# A nanobody against a Rhodothermus 2OG-Fe(II) oxygenase

A glutamate flanked by two arginines marks a helical face of the 2OG-Fe(II) oxygenase from Rhodothermus. That charged face and a neighbouring loop of histidine, threonine and prolines make up most of the site for the nanobody described here. However plausible they look, all structures and binding effects below are computed, not measured.

Target sequence: MERARPIDRRRMASWIDPFIETLARQGWATTTEAFTPAQIQALYREAQELDRVGAFRPAAIGHGAEQTLRRDIRGDRIYWLDPEHPTPAQEVYWQVVDQLRRRLNETLFLSLHDAEAHLAIYPPGSFYRRHLDQHRGRALRLITLVLYLNPDWRPEDGGQLRIYPDPEAPDEGIDLLPEGGLLVGFRSDTIPHEVLPARRARYSLTGWLRRFDPLALLR

Starting nanobody: EVQLVESGGGVVQPGGSLRLSCAASGSTISDLVMYWYRQAAGIERELIATIYRDGVTLYVDSVKGRFTISRDNSENTMYLQMNSLRAEDTGLYYCAAWNPASGSNRLYWGQGTLVTVSS

Predicted complex (target, then binder):
């Protein structure tokens, strides 16, 4: 184990290339090496503090004037991060995501411009039906990143992220437990996914790496 | 507006102990998430300990087991007990605070107190 906790540029770099290689090969990847347990606990506690003060809002579906609350489709509450004004825990998240974004651009030539992210809380029994992540406005969401924050998650708690990575086997899903420290990445526009109900509250930090679509400026 | 004033810094020998204080005004510390940071010469300021509103504490590995963050709500003061001090603990120590209810992620900062570990 490390004796000091400087900015660990070598540790972040060591997990990134294998993660990107897997993402390129199969469209999705996971790692437990992106954040330390203390960093995960800080984000988890921060989400609890923000929830206690009422900062979360029910999540909607759709876009623009067609946004609506559909609890029969998704039941989470969310809190959008402001990358210009991060807390200490959020600053760590943005540093890791920025390093990953730059490496993706260098190795896969994705021209990812920025990122957006929100905290999410799924109360017990809530879910999110199978969907693809949406593209919005002038920005294309290309890579979805889900960071799980939950301590001591057990399989019987449920709450799996189910992903459907094979279009030729569209009913065959892969289940990932939302264990604290797990980072899941997948191609936003091609990997359908859902959130299964859990017996306990389920915390995550979901981000999207985005490309600015130059042709969208003409519309 | 929250104001924070650190005290308790000084010179100690390796293996010694110090207790830092962070006196708060302008808000009740039970409403705040509070932090200790340190900054050695030539190094970026490092978060080393956090205490949440419910009393849960977090530490970086380099201080875990040696340092203890705590608070006394009746004195509106946070503390950092530093034991088994080492030369690498030398630096400026800052307290900081975040009010989650404020609608802002702004940290309030103290001015720092110097800790020197030397023989």
């Amino acid at each position: 184990m490390e004796r000091a906790r400087p900015i660990d540029r070598r540790r972040m770099a060591s997990w990134i290339d294998p993660f990107i290689e897997t993402l390129a090969r199969q469209g999705w990847a996971t790692t437990t090496e992106a954040f330390t347990p203390a960093q995960i606990q800080a984000l988890y506690r921060e989400a609890q503090e923000l929830d206690r003060v009422g900062a979360f809002r029910p999540a909607a579906i759709g876009h623009g004037a067609e946004q609506t609350l559909r609890r029969d489709i998704r039941g989470d509450r969310i809190y959008w991060l402001d990358p210009e004004h991060p807390t200490p825990a959020q600053e760590v998240y943005w540093q890791v995501v920025d390093q990953l974004r730059r490496r993706l651009n260098e190795t896969l030539f994705l021209s990812l411009h920025d990122a957006e992210a929100h905290l999410a809380i799924y109360p017990p029994g809530s879910f999110y039906r199978r969907h693809l992540d949406q593209h919005r406005g002038r920005a294309l969401r290309l890579i979805t990143l889900v960071l799980y924050l939950n301590p001591d998650w057990r399989p019987e708690d449920g709450g799996q992220l189910r992903i459907y990575p094979d279009p030729e086997a569209p009913d065959e899903g892969i289940d990932l437990l939302p264990e604290g420290g797990l980072l899941v990445g997948f191609r936003s526009d091609t990997i359908p996914h859902e959130v299964l109900p859990a017996r306990r509250a389920r915390y995550s930090l979901t981000g999207w790496l985005r490309r600015f679509d130059p042709l969208a400026l003409l519309r | 507006e929250v104001q924070l004033v650190e005290s308790g810094g000084g010179v100690v020998q390796p293996g010694g102990s110090l207790r830092l204080s962070c006196a708060a005004s302008g808000s009740t510390i039970s409403d705040l998430v509070m932090y200790w940071y340190r900054q050695a010469a030539g190094i970026e300021r490092e978060l080393i300990a956090t205490i949440y509103r419910d009393g849960v504490t977090l530490y970086v590995d380099s201080v875990k087991g040696r340092f203890t963050i705590s608070r006394d709500n009746s004195e509106n003061t946070m503390y950092l007990q530093m034991n088994s001090l080492r030369a690498e603990d030398t630096g400026l120590y800052y307290c900081a605070a975040w009010n989650p209810a404020s609608g802002s992620n702004r940290l309030y900062w103290g001015q720092g107190t110097l800790v020197t570990v030397s023989s």

Each mutant is made from and compared with the template, the best design up to that point. Residues are numbered sequentially along each chain, without an antibody numbering scheme.

## CDR3 at the His85 loop and CDR2 at Arg45

Mutating the binder's Asn105 to Ser, in CDR3, improves the modelled interface. Asparagine hydrogen-bonds to the backbone of target His85 and rests against His85 and Thr87. Serine keeps the bond while giving up the packing, which suggests that a small polar group is enough beside this loop. The mutant becomes the template.

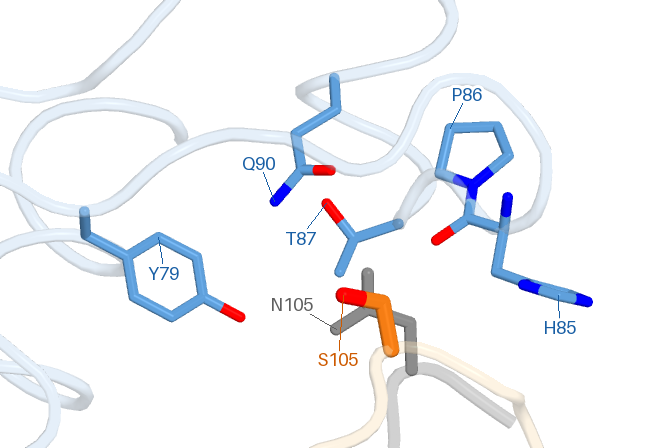
Binder Asn105 to Ser, with the old side chain in gray, the new one in orange, and target residues including His85 and Thr87 in blue. These views use one predicted model apiece and draw its polar contacts as dashes; the text follows the consensus of the predictions, so the two can differ.

With Ser105 changed to Tyr, the modelled interface deteriorates sharply. The nanobody can no longer be placed reliably on the target, so there are no new contacts to set against serine's backbone bond, and the cause stays open. Ser105 remains.

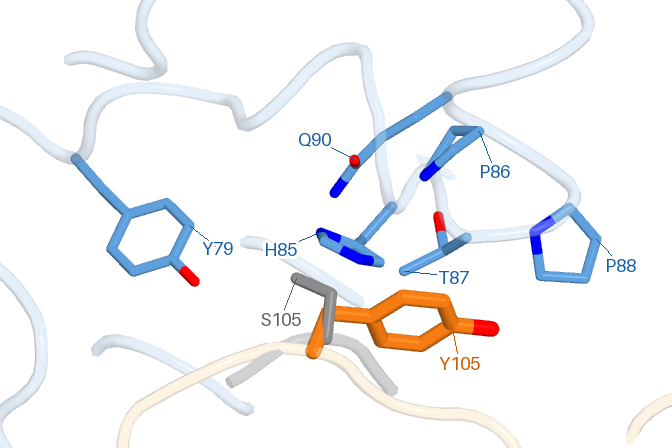
Binder Ser105 to Tyr, near target Tyr79, His85, Thr87 and Gln90.

The next mutant combines Val56 to Ala in CDR2 with Arg106 to Ala in CDR3, and the modelled interface improves. Ala56 lies against target Arg45, as valine does. Ala106 stays in contact with target His85 but lacks arginine's hydrogen bond to it. These contacts do not explain the gain, and neither mutation can be credited separately. Both enter the template.

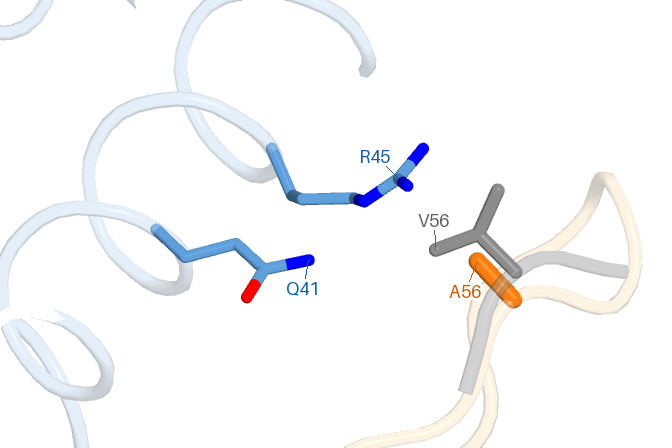
Binder Val56 to Ala, beside target Gln41 and Arg45.

Changing Ser105 to His makes the modelled interface deteriorate. Histidine keeps the bond to the target's His85 backbone, adds hydrogen bonds to Tyr79 and Gln90, and touches Tyr79, His85 and Thr87. Elsewhere, however, binder framework residues Tyr37 and Leu47 leave target Pro88, and binder Ala106 leaves His85. Accommodating the ring may shift the nanobody at a net cost, and the template keeps serine.

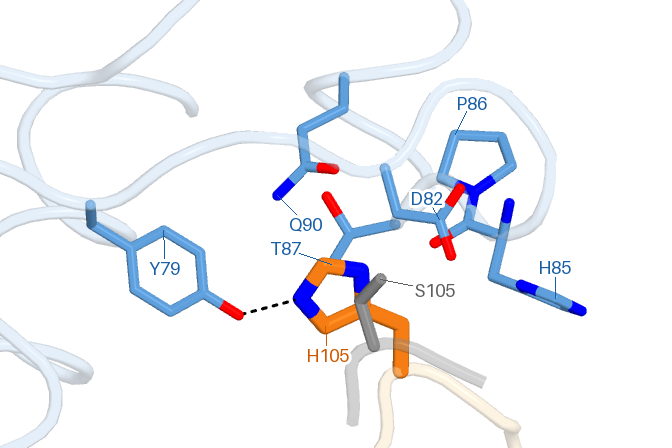
Binder Ser105 to His, among target Tyr79, His85, Thr87 and Gln90.

Ala56 to Gly together with Ser105 to Thr leaves the modelled interface essentially unchanged. Glycine, having no side chain, only grazes target Arg45. Threonine preserves the bond to the target's His85 backbone and, a methyl group larger than serine, also reaches Thr87. The effects may be small or may cancel, and neither mutation is kept.

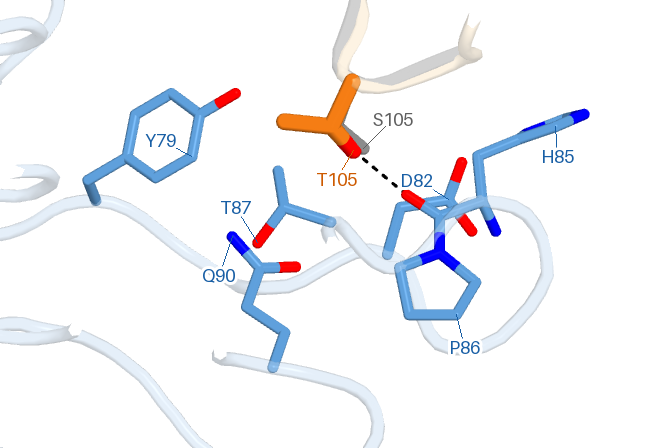
Binder Ser105 to Thr, with target His85, Pro86 and Thr87.

## The aromatic contacts and their neighbours

When Trp98 to Phe is paired with Ser105 to Asn, both in CDR3, the modelled interface deteriorates greatly. Tryptophan spans the target's helix and loop, touching Glu46, Leu50 and Thr87, whereas the smaller phenylalanine reaches only Thr87. Asn105 keeps the His85 backbone bond, meets His85 and Thr87, and hydrogen-bonds to target Tyr79 and Gln90. In CDR2, Asp54 loses its salt bridge to target Arg52, and Ala56 parts from Arg45. Losing the broad indole is a plausible cost, but asparagine has already fared worse than serine at 105, so the blame may be shared. The template stands.

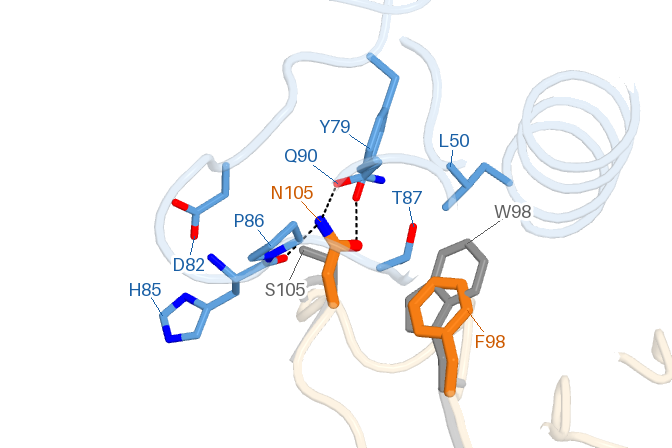
Binder Trp98 to Phe and Ser105 to Asn, with target Leu50, Tyr79, His85, Thr87 and Gln90.

Tyr52 to Leu in CDR2, with Ala106 to Leu in CDR3, brings a large deterioration of the modelled interface. Tyrosine covers both Arg45 and Glu49 on the target helix, as a flat ring can along the stems of charged side chains. Leu52 retains only Arg45, while Leu106 touches target His85 just as alanine does. Binder Asp54 loses its salt bridge to Arg45, Ala56 leaves that same arginine, and Pro100 comes away from Glu49. The losses cluster near position 52, though the pairing prevents a firm attribution. Both mutations are dropped.

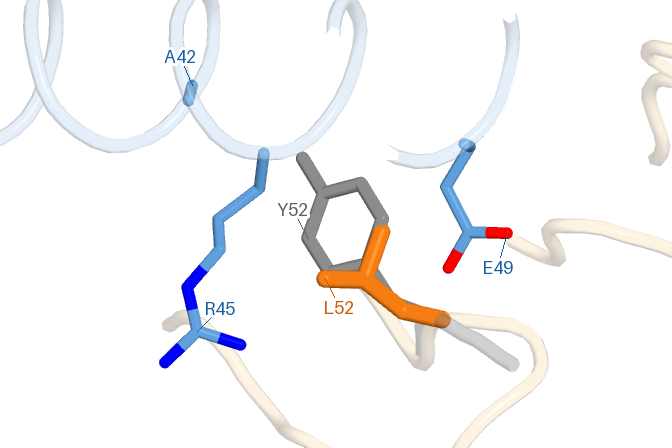
Binder Tyr52 to Leu, facing target Ala42, Arg45 and Glu49.

In the mutant carrying Asp54 to Glu in CDR2 and Ser105 to Phe in CDR3, the modelled interface holds about level. Glutamate, like aspartate, forms salt bridges with target Arg45 and Arg52 while sitting near the like charge of Glu49. Phenylalanine trades the His85 backbone bond for packing against target Leu50, Tyr79, Thr87 and Gln90. Binder Trp98 gains contact with Glu49 and the backbone of Gly103 bonds to Tyr79, but binder Tyr37 and Leu107 lose Pro88. Gains and losses appear to balance, so bulk alone does not rule a residue out at 105. The template is unchanged.

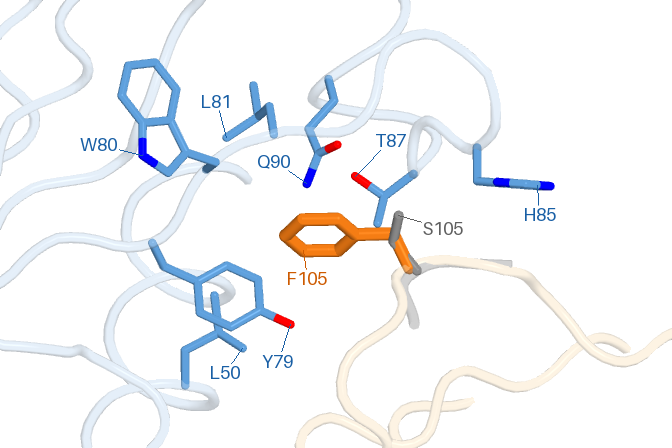
Binder Ser105 to Phe, among target Leu50, Tyr79, Thr87 and Gln90.

After mutation of Tyr35 to Asn in CDR1, the modelled interface deteriorates severely. Tyrosine sits against target Pro88, and aromatic rings generally make good partners for proline. The asparagine mutant yields no trustworthy arrangement of the complex, suggesting that this ring helps seat the nanobody. Tyr35 stays.

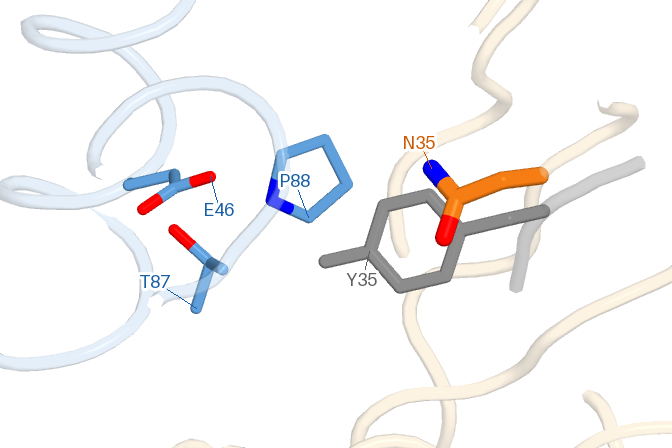
Binder Tyr35 to Asn, near target Glu46, Thr87 and Pro88.

Ala101 to Tyr, in CDR3, causes the modelled interface to deteriorate. Either side chain touches target Val53, so the ring finds no new partner, and the adjacent binder Pro100 loses contact with target Glu49. The added bulk may nudge CDR3 out of position. Alanine is retained.

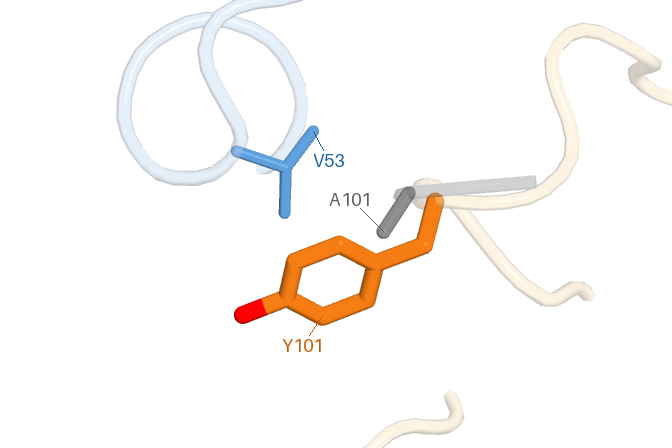
Binder Ala101 to Tyr, beside target Val53.

With Ser105 mutated to Leu, the modelled interface deteriorates markedly. Leucine lies against target Tyr79, His85 and Thr87, but its side chain cannot hydrogen-bond to the His85 backbone. Binder Leu47 also loses target Pro88, and Ala56 loses Arg45. The phenylalanine mutant lacks the same bond but gains contacts elsewhere, a compensation that leucine seems not to provide. The template keeps Ser105.

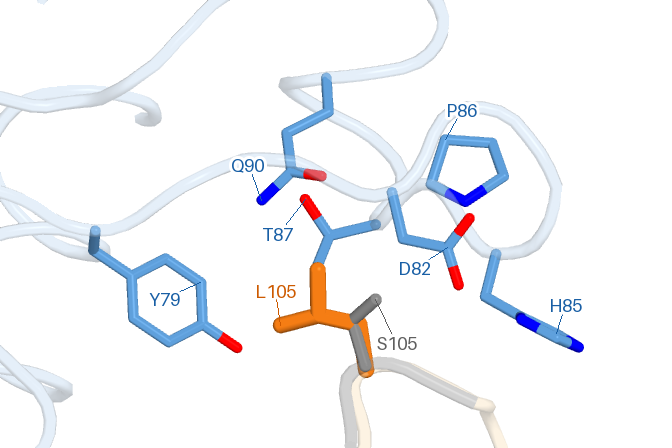
Binder Ser105 to Leu, with target Tyr79, His85 and Thr87.

## The helix face around Glu49 and Arg52

Mutating Arg53 to Ser in CDR2 improves the modelled interface. Arginine lies along target Glu49 and forms a salt bridge with it. Serine gives that up, keeps the backbone hydrogen bond to Glu49, and adds hydrogen bonds to Glu49 and Arg52. The backbone of binder Asp31, in CDR1, now bonds to Arg52 as well. Binder Asp54 no longer sits near the like charge of Glu49, although it loses its bridge to Arg52, and Ala56 leaves Arg45. A hydroxyl can both donate and accept hydrogen bonds, which probably suits a spot between opposite charges. This mutant becomes the template.

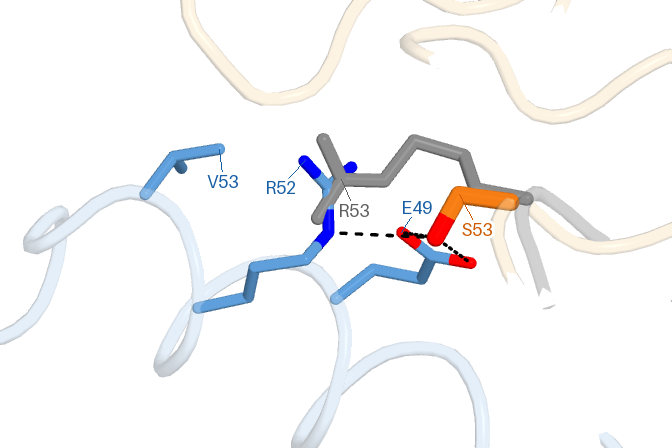
Binder Arg53 to Ser, facing target Glu49, Arg52 and Val53.

Combining Val33 to Lys in CDR1 with Tyr52 to Asn in CDR2 makes the modelled interface deteriorate steeply. In the template both residues rest on target Glu49, and the tyrosine also covers Arg45. Lysine might seem a natural partner for the glutamate, but the mutant has no dependable placement on the target. Lost packing over the helix is a possible cause, with each mutation's share unknown. Neither is carried forward.

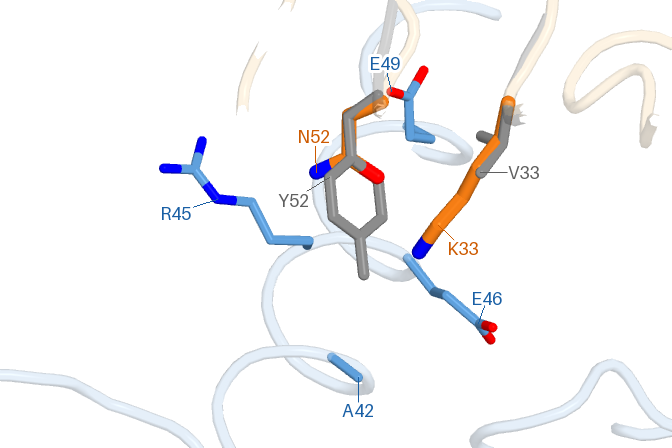
Binder Val33 to Lys and Tyr52 to Asn, laid onto the template's pose, with target Arg45, Glu46 and Glu49.

When Ser53 is changed to Asp, the modelled interface deteriorates heavily. Serine bonds to target Glu49 and Arg52, whereas the aspartate complex is too uncertain for its contacts to be read. A carboxylate here would plausibly be repelled by Glu49 and by the binder's own Asp54. Ser53 remains.

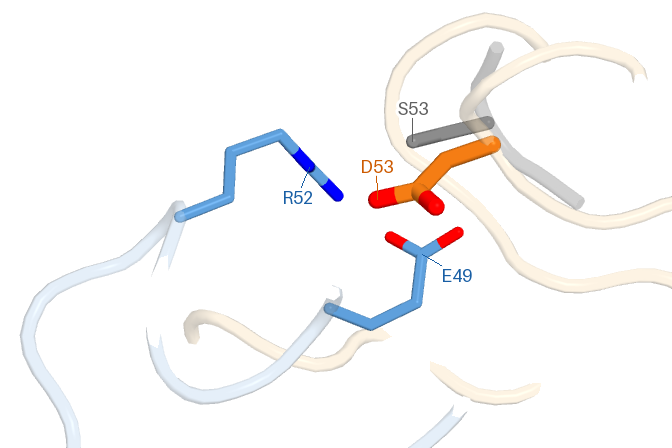
Binder Ser53 to Asp, overlaid on the template's pose, beside target Glu49 and Arg52.

Ser53 to Trp with Ala106 to Asn gives a strong deterioration of the modelled interface. Tryptophan hydrogen-bonds to target Glu49 and leans on Glu49 and Arg52, but the backbone bond to Glu49 and the hydrogen bond to Arg52 are gone. Binder Asp31 also loses its bond to Arg52, and Pro100 leaves target Val53. Asn106 touches target His85 as alanine does. Disruption of the polar network around 53 is a reasonable reading, although a cost at 106 cannot be excluded. Neither mutation is adopted.

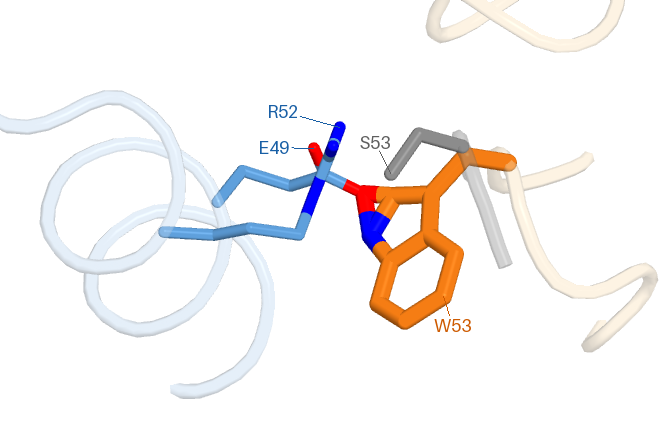
Binder Ser53 to Trp, with target Glu49 and Arg52.

## The whole interface

The best design carries Arg53 to Ser, Val56 to Ala, Asn105 to Ser and Arg106 to Ala. Its modelled interface is confidently predicted and much improved over that of the starting nanobody.

Best design: EVQLVESGGGVVQPGGSLRLSCAASGSTISDLVMYWYRQAAGIERELIATIYSDGATLYVDSVKGRFTISRDNSENTMYLQMNSLRAEDTGLYYCAAWNPASGSSALYWGQGTLVTVSS

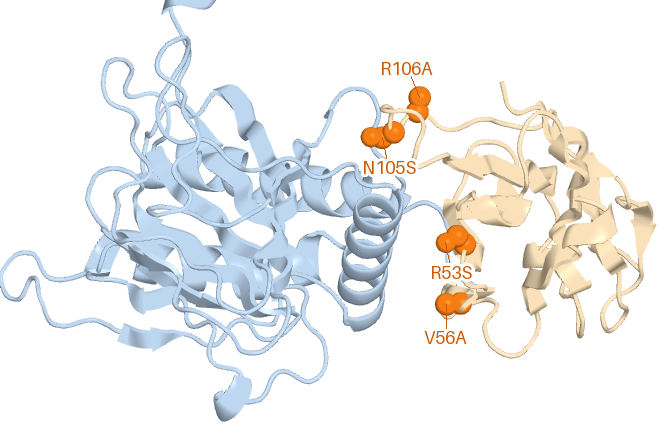
The final complex, with the target in pale blue, the binder in pale orange, and side chains that differ from the start as orange spheres.

On the target helix, the predictions favor packing alongside short polar side chains. Binder Tyr52 covers Arg45 and Glu49, Val33 and Pro100 also meet Glu49, and Leu58 rests on Gln41 and Ala42. Serine at binder position 53 links Glu49 and Arg52, an acid at 54 pairs with Arg45, and alanine at 101 suffices against Val53.

Toward the target loop, they favor binder Trp98 reaching from the helix to Thr87, and Tyr35 against Pro88 with framework Tyr37 and Leu47. Position 105 is well served by a small hydroxyl side chain bonded to the His85 backbone: serine is kept, while threonine, like the much larger phenylalanine, holds level within a double mutant. Alanine is enough at 56 and 106.

The predictions argue against shrinking the aromatics at 35, 52 and 98, though only 35 is tested alone. They also disfavor aspartate and probably bulky residues at 53, tyrosine at 101, and asparagine, histidine, leucine or tyrosine at 105. Extra contacts at a single position are worth weighing against those lost across the rest of the helix and loop.